# Designing a minibinder against an SCP2 sterol-binding domain

Our target is an SCP2 sterol-binding domain-containing protein from Actinomycetota.

Target sequence: MAESVQEFFKELPGRADQSKTAGMNNSYLFDIEGAGQWLVAVEDGTVNVSEGGGDADTTITTSEETMMAVVRGEQNPTTAYMTGKLKIKGDMGAAMKLQKLF

Starting minibinder: SEEEEEEEEDMAEVLGLLKELYRDYENNGGPSDELLEKVLKAVKENENVREILLKELREFAEEFEEEGDEGFAEYLREIIEKIEEYLESQ

A model of the two together, with the target as the first chain:
């Protein structure tokens, strides 16, 4: 299990299930307050992650604490979204496809 | 796939409604008539949205109660009751 946001994003390309991400063509900006920004591009089963900001179809904004709680299974991401601990800008349909990455 | 896209659209609608319900609770403390009408229309028009929404509402009522937010938990249970009463009357 990742011990930091940095480790999580570093490991993400190798963790992603190519069968679940086949057919996806989406880009995500993860803006993790207190930790930094990561750009995640999913192109037909290939997941590419780059550190730093950029243009993306969907922006996910949350705190480092909330992000790690979600990654560890300690925080329900839907509850975090409902209560504003996690914000989504852009296409909600694309945001729903994010679950295929994890 | 078209089935996968339809399921994502249904879930996105449910998530939107849940977020509106939380804001309604924060602002008003109880179900507003306008939001309730919107919720009832959604559950009438789409059986998948109905099933997903009711499941999520029940799970979240328990989760928020366990976390000590009994006010929002009771708000959610009132929404569930209103949906069930509406569906029985149809």
């Amino acid at each position: 299990m990742a011990e930091s946001v940095q480790e999580f994003f570093k490991e993400l390309p190798g963790r992603a299930d190519q069968s679940k991400t086949a057919g996806m063509n989406n880009s995500y900006l993860f803006d993790i307050e207190g930790a930094g920004q990561w750009l995640v591009a999913v192109e037909d089963g290939t997941v590419n992650v780059s550190e730093g900001g950029g243009d993306a179809d969907t922006t996910i904004t949350t705190s480092e604490e909330t992000m790690m709680a979600v990654v560890r299974g300690e925080q329900n991401p839907t509850t975090a979204y409902m209560t504003g601990k996690l914000k989504i800008k852009g296409d909600m349909g694309a945001a729903m496809k994010l679950q295929k990455l994890f | 796939s078209e089935e996968e896209e339809e399921e994502e659209e249904d879930m996105a609608e449910v998530l939107g409604l849940l977020k509106e319900l939380y804001r309604d609770y924060e602002n008003n403390g109880g179900p507003s008539d306008e939001l309730l009408e919107k919720v009832l229309k959604a559950v009438k028009e789409n059986e998948n949205v109905r099933e997903i929404l009711l499941k999520e509402l029940r799970e979240f009522a328990e989760e928020f109660e366990e976390e000590g937010d009994e006010g929002f938990a009771e708000y959610l249970r009132e929404i569930i009751e209103k949906i069930e009463e509406y569906l029985e009357s149809q």

Every structure and binding outcome here is a computed prediction, not an experimental measurement.

## Around the target's T79 and M82

We begin with E63T, in binder helix 3. Predicted engagement of the target wanes. E63 only grazes the target's N76 and T79, yet with threonine the binder has no reliable placement. Perhaps a beta-branched residue suits this helix poorly. The starting design remains the parent sequence.

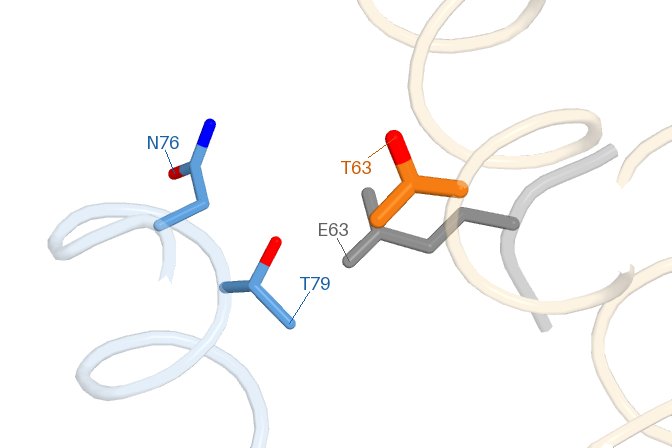
E63T near target N76 and T79, with the old side chain gray, the new one orange and target residues blue. Dashes in these pictures mark polar contacts in a single prediction; the description keeps to bonds found in a majority of the models.

The L18E variant, in helix 1, shows better predicted binding and becomes the parent sequence. Leucine and glutamate both rest against the target's M82. Elsewhere, binder L15 picks up target Y81, while binder E8 stops packing against target K97. These shifts don't clearly explain the gain.

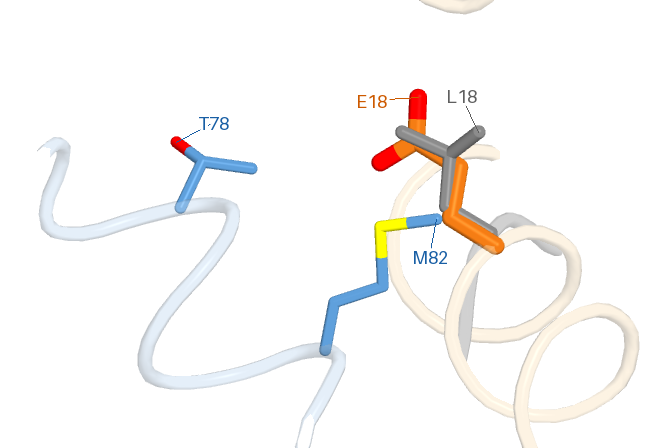
L18E with target T78 and M82.

The F60S/E81R variant, spanning helices 3 and 4, has a modelled grip no tighter or looser than before. Binder F60 covers target T78, T79 and M82, whereas serine reaches only M82. Binder position 81 makes no lasting contact either way. New packing, of binder E8 against target K97 and binder E63 against target N76 and T79, may compensate, although E63 loses its hydrogen bond to N76. We keep neither mutation.

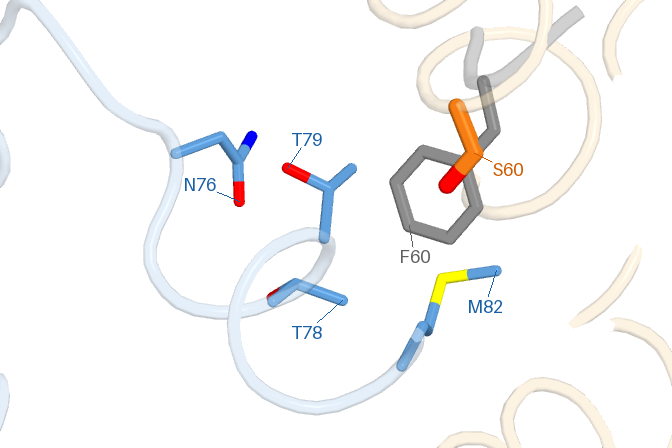
F60S with target N76, T78, T79 and M82.

## Helix 1 against the target's Y81 and M96

In the K19R variant, predicted recognition of the target is essentially intact. Lysine lies against target Y81 and hydrogen-bonds to its backbone. Arginine touches both Y81 and M82 and bonds to the M82 backbone instead, so one long donor seems to stand in for another. The parent sequence keeps lysine.

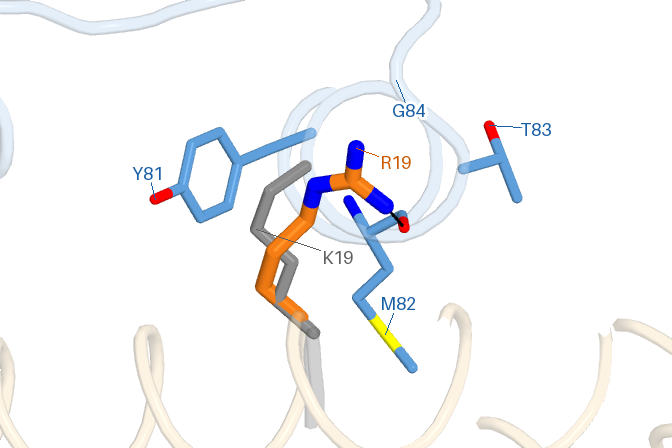
K19R with target Y81, M82, T83 and G84.

With L15F, computed engagement wanes sharply. Leucine nestles against target Y81 and M96, and phenylalanine leaves no trustworthy complex. The ring is probably too bulky for this space, and we drop it.

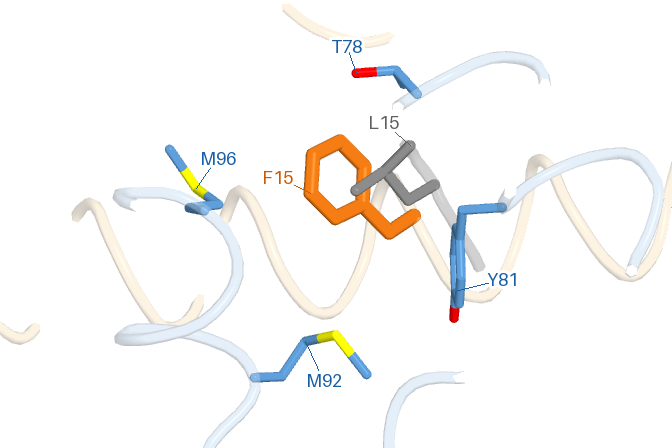
L15F with target T78, Y81, M92 and M96.

The M11Y/K19I variant shows far poorer predicted binding and is discarded. In the parent sequence, M11 touches target M96 and K19 bonds to the backbone of target Y81. An isoleucine side chain cannot make that bond, but with two mutations and no dependable structure, we cannot assign blame.

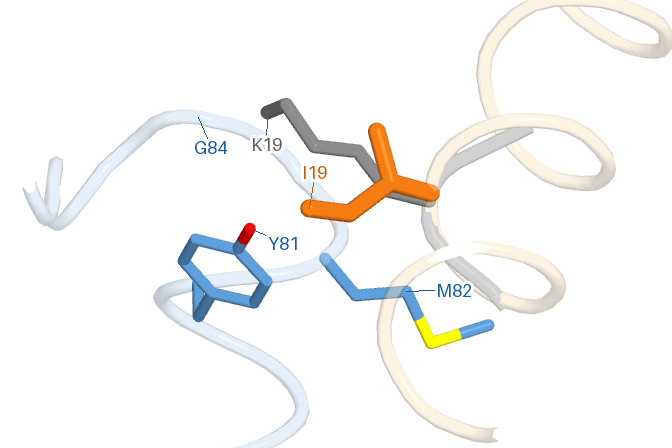
K19I, overlaid on the parent's pose, with target Y81, M82 and G84.

## Helices 3 and 4, and the start of helix 1

The E63P/F72L variant's predicted grip is far looser than before. Binder E63 hydrogen-bonds to target N76, and binder F72, in helix 4, leans on target M82; the variant finds no settled position. Proline may disrupt helix 3, leucine may fall short of M82, or both. We leave the pair behind.

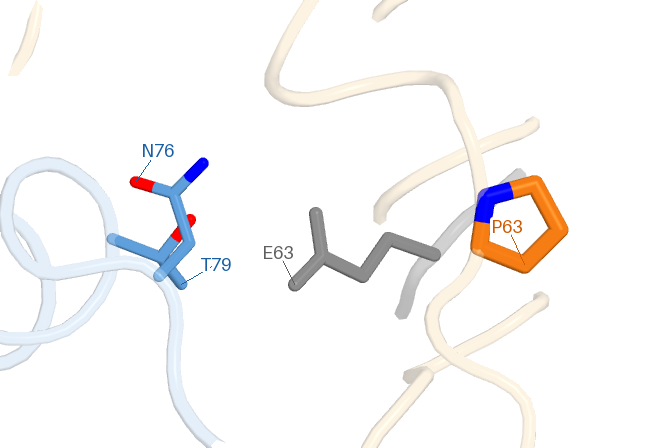
E63P with target N76 and T79.

In the M11Q variant, back in helix 1, modelled recognition is about the same. Glutamine lies against target M96 as methionine does, and binder E8 regains its packing against target K97. A polar side chain of similar length apparently serves here, but the parent sequence stays as it is.

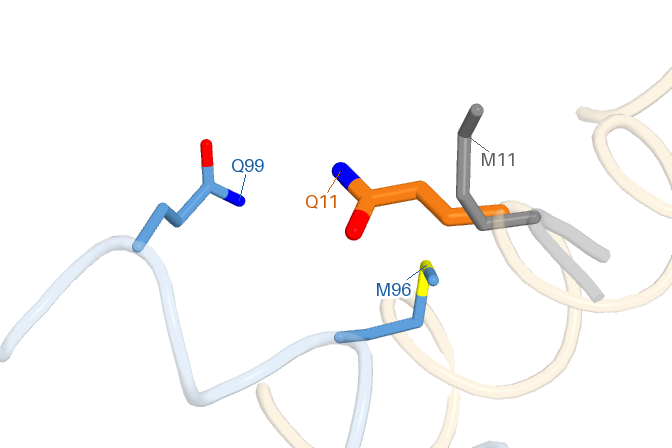
M11Q with target M96 and Q99.

Predicted engagement by the F64V variant, in helix 3, falls steeply. Phenylalanine spans target T79 and T83, and with valine the docking becomes uncertain. Threonines offer methyl groups to pack against, and valine probably cannot bridge these two. F64 stays.

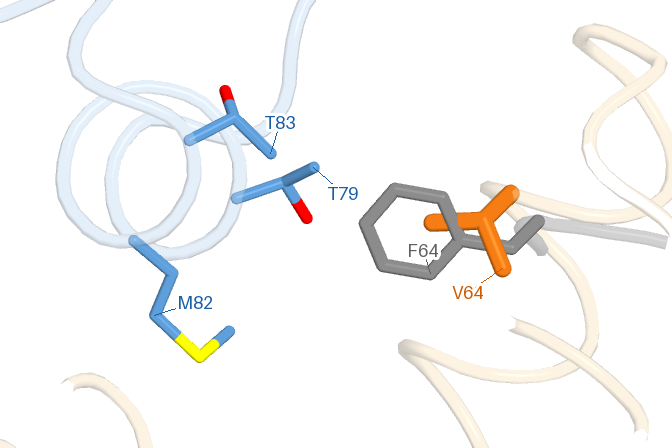
F64V with target T79, M82 and T83.

The E8D/F72Y variant shows much poorer computed binding and is set aside. Binder E8 forms a salt bridge with target K97, and binder F72 contacts target M82. Aspartate shortens the first side chain and tyrosine adds a hydroxyl to the second. No reliable complex emerges, and either could be responsible.

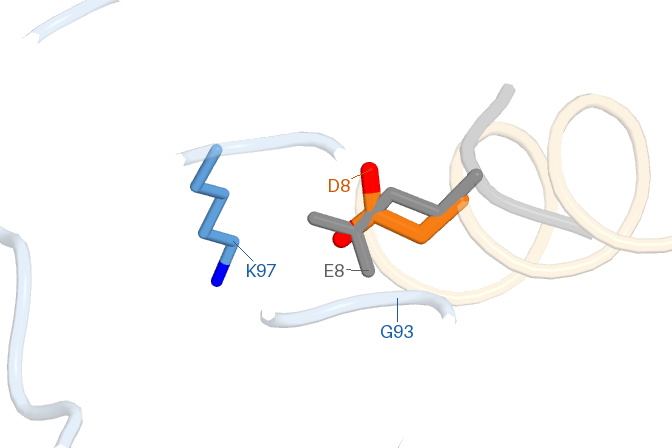
E8D with target G93 and K97.

The A12N variant, in helix 1, is expected to grip far more loosely. Alanine sits against target M92, while asparagine yields no convincing placement. This suggests a snug, nonpolar spot with little room for an amide, so alanine stays.

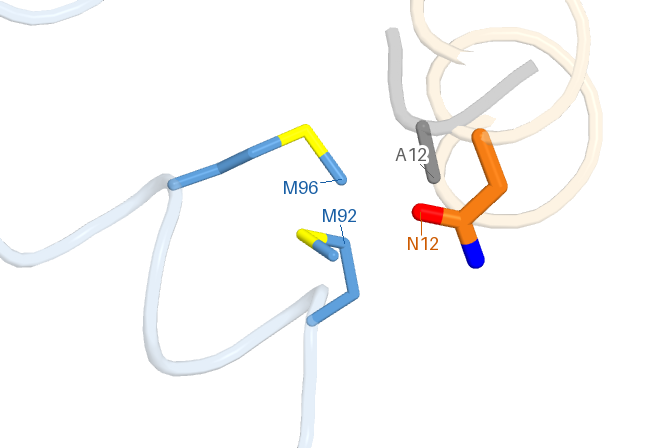
A12N with target M92 and M96.

## Along the face of helix 1

In the K19V variant, predicted recognition is poorer. Valine touches target Y81 and M82 but loses lysine's hydrogen bond to the Y81 backbone. Recall that arginine makes a similar bond and holds level, which suggests that a long donor matters here. We retain lysine.

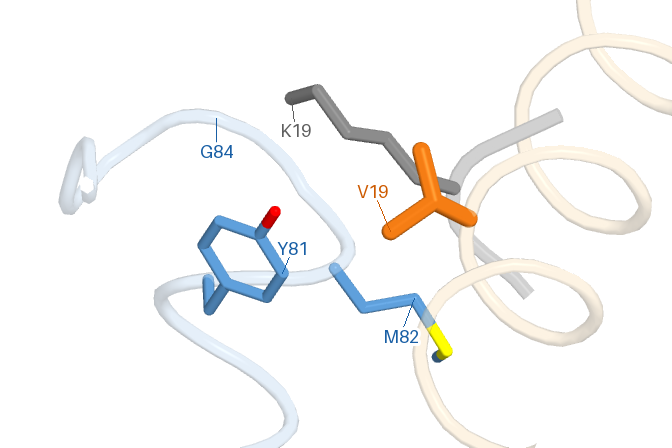
K19V with target Y81, M82 and G84.

With E8I/M11Q, modelled engagement intensifies, giving us a new parent sequence. Binder position 8 trades its salt bridge with target K97 for packing against target G93, M96 and K97, while Q11 maintains the M96 contact. Binder E5 takes over the salt bridge, and binder K19 gains contact with target M82. Since M11Q alone is neutral, E8I is the likely driver, perhaps because it covers the surface left open by the target's small glycine.

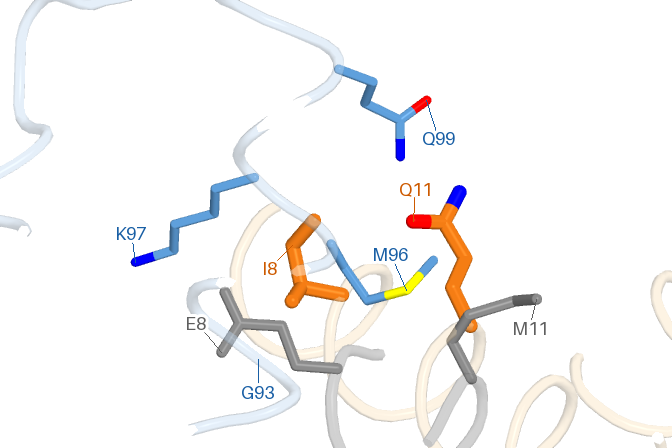
E8I/M11Q with target G93, M96, K97 and Q99.

The L15V variant shows better predicted binding, and we carry it forward. In the current parent, leucine touches only target Y81, whereas valine meets T78, Y81 and M96. The smaller residue reaches more of the target, possibly by letting the helix settle closer. That would also fit the result with phenylalanine.

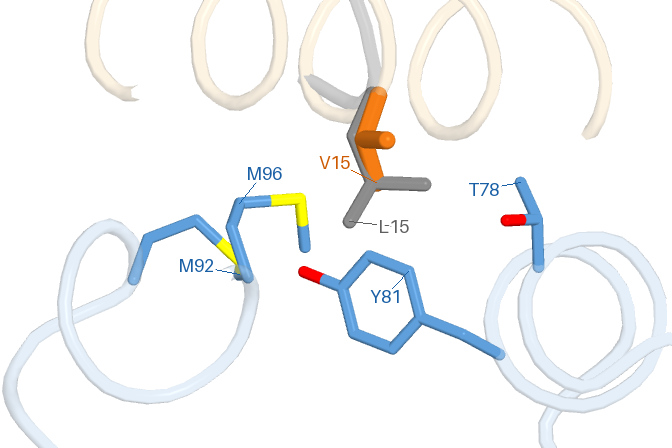
L15V with target T78, Y81, M92 and M96.

## The flanks and centre of the interface

The E5P/F64L variant's computed grip is much looser than before, so we keep neither mutation. In the parent sequence, E5 pairs with target K97 and F64 covers target T79 and T83; the variant cannot be placed with confidence. Proline removes a charge from helix 1 and leucine removes a ring from helix 3, and we cannot separate their effects.

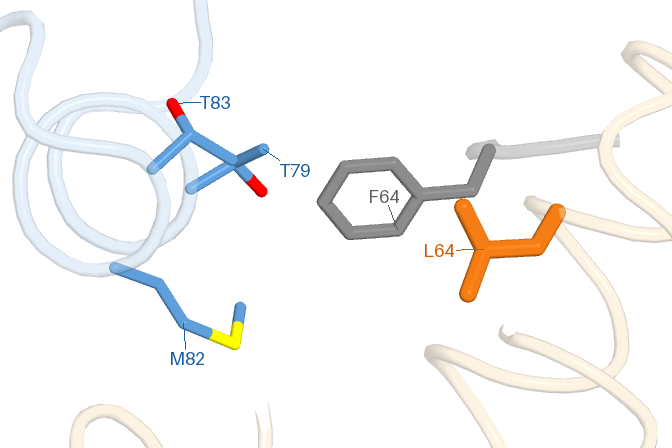
F64L with target T79, M82 and T83.

In the variant with F72L alone, predicted recognition is far poorer. Phenylalanine reaches from helix 4 to target M82, but leucine holds no stable contact with the target. Binder F64 now touches M82, evidently without making up the loss. Aromatic rings pair well with methionine, and this one's reach appears important. F72 stays.

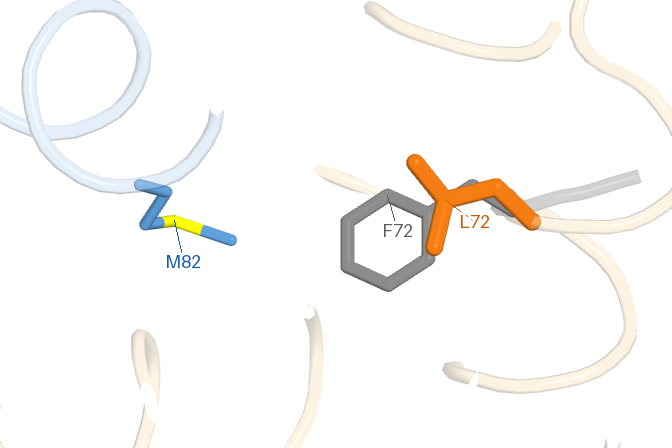
F72L with target M82.

With V15M, in helix 1, predicted engagement wanes. Methionine keeps valine's contacts with target T78, Y81 and M96 and adds M92, but binder K19 loses a hydrogen bond to the backbone of target M82. The longer side chain may nudge the helix out of position, so an extra contact need not help. We keep valine.

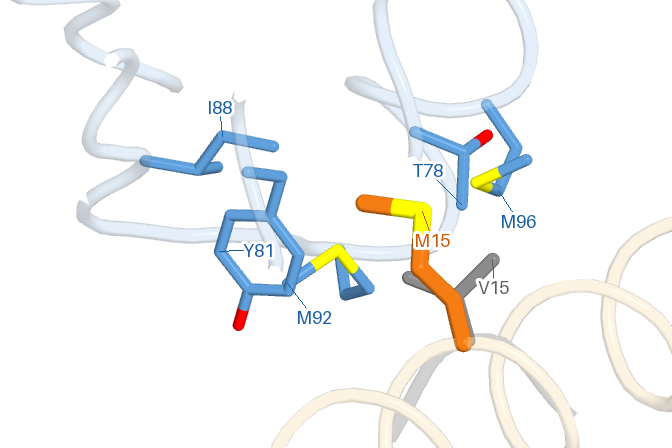
V15M with target T78, Y81, I88, M92 and M96.

## The whole interface

The best design carries E8I/M11Q/L15V/L18E. It is predicted to bind far better than the starting design, with a confidently modelled interface.

Final sequence: SEEEEEEIEDQAEVVGLEKELYRDYENNGGPSDELLEKVLKAVKENENVREILLKELREFAEEFEEEGDEGFAEYLREIIEKIEEYLESQ

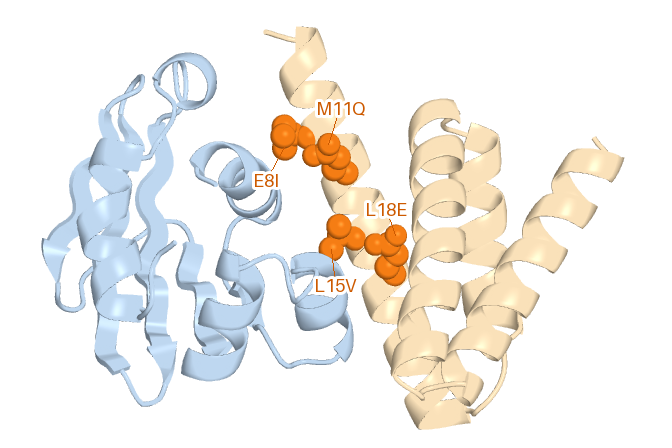
The final complex, with the target pale blue, the binder pale orange and side chains that differ from the start as orange spheres.

So what does this target want from a binder? Along helix 1, the predictions favor compact nonpolar side chains: isoleucine at 8 against target G93, M96 and K97, alanine at 12 against target M92, and valine at 15 among target T78, Y81 and M96. Binder position 11 accepts methionine or glutamine, and 18 does better with glutamate than leucine. Position 19 favors lysine or arginine, which can hydrogen-bond to the target backbone. Near the helix's start, binder E4 and E5 form salt bridges with target K100 and K97, respectively, though neither is tested alone.

Around target T79, M82 and T83, the predictions favor phenylalanines at binder positions 64 and 72. Binder Y22 and F60 also lie there, but Y22 is untested, and F60 can give way to serine, at least alongside E81R. The changes that the predictions disfavor are added bulk at binder positions 12 and 15, smaller aliphatic residues at 64 and 72, threonine at 63, and loss of the hydrogen-bond donor at 19.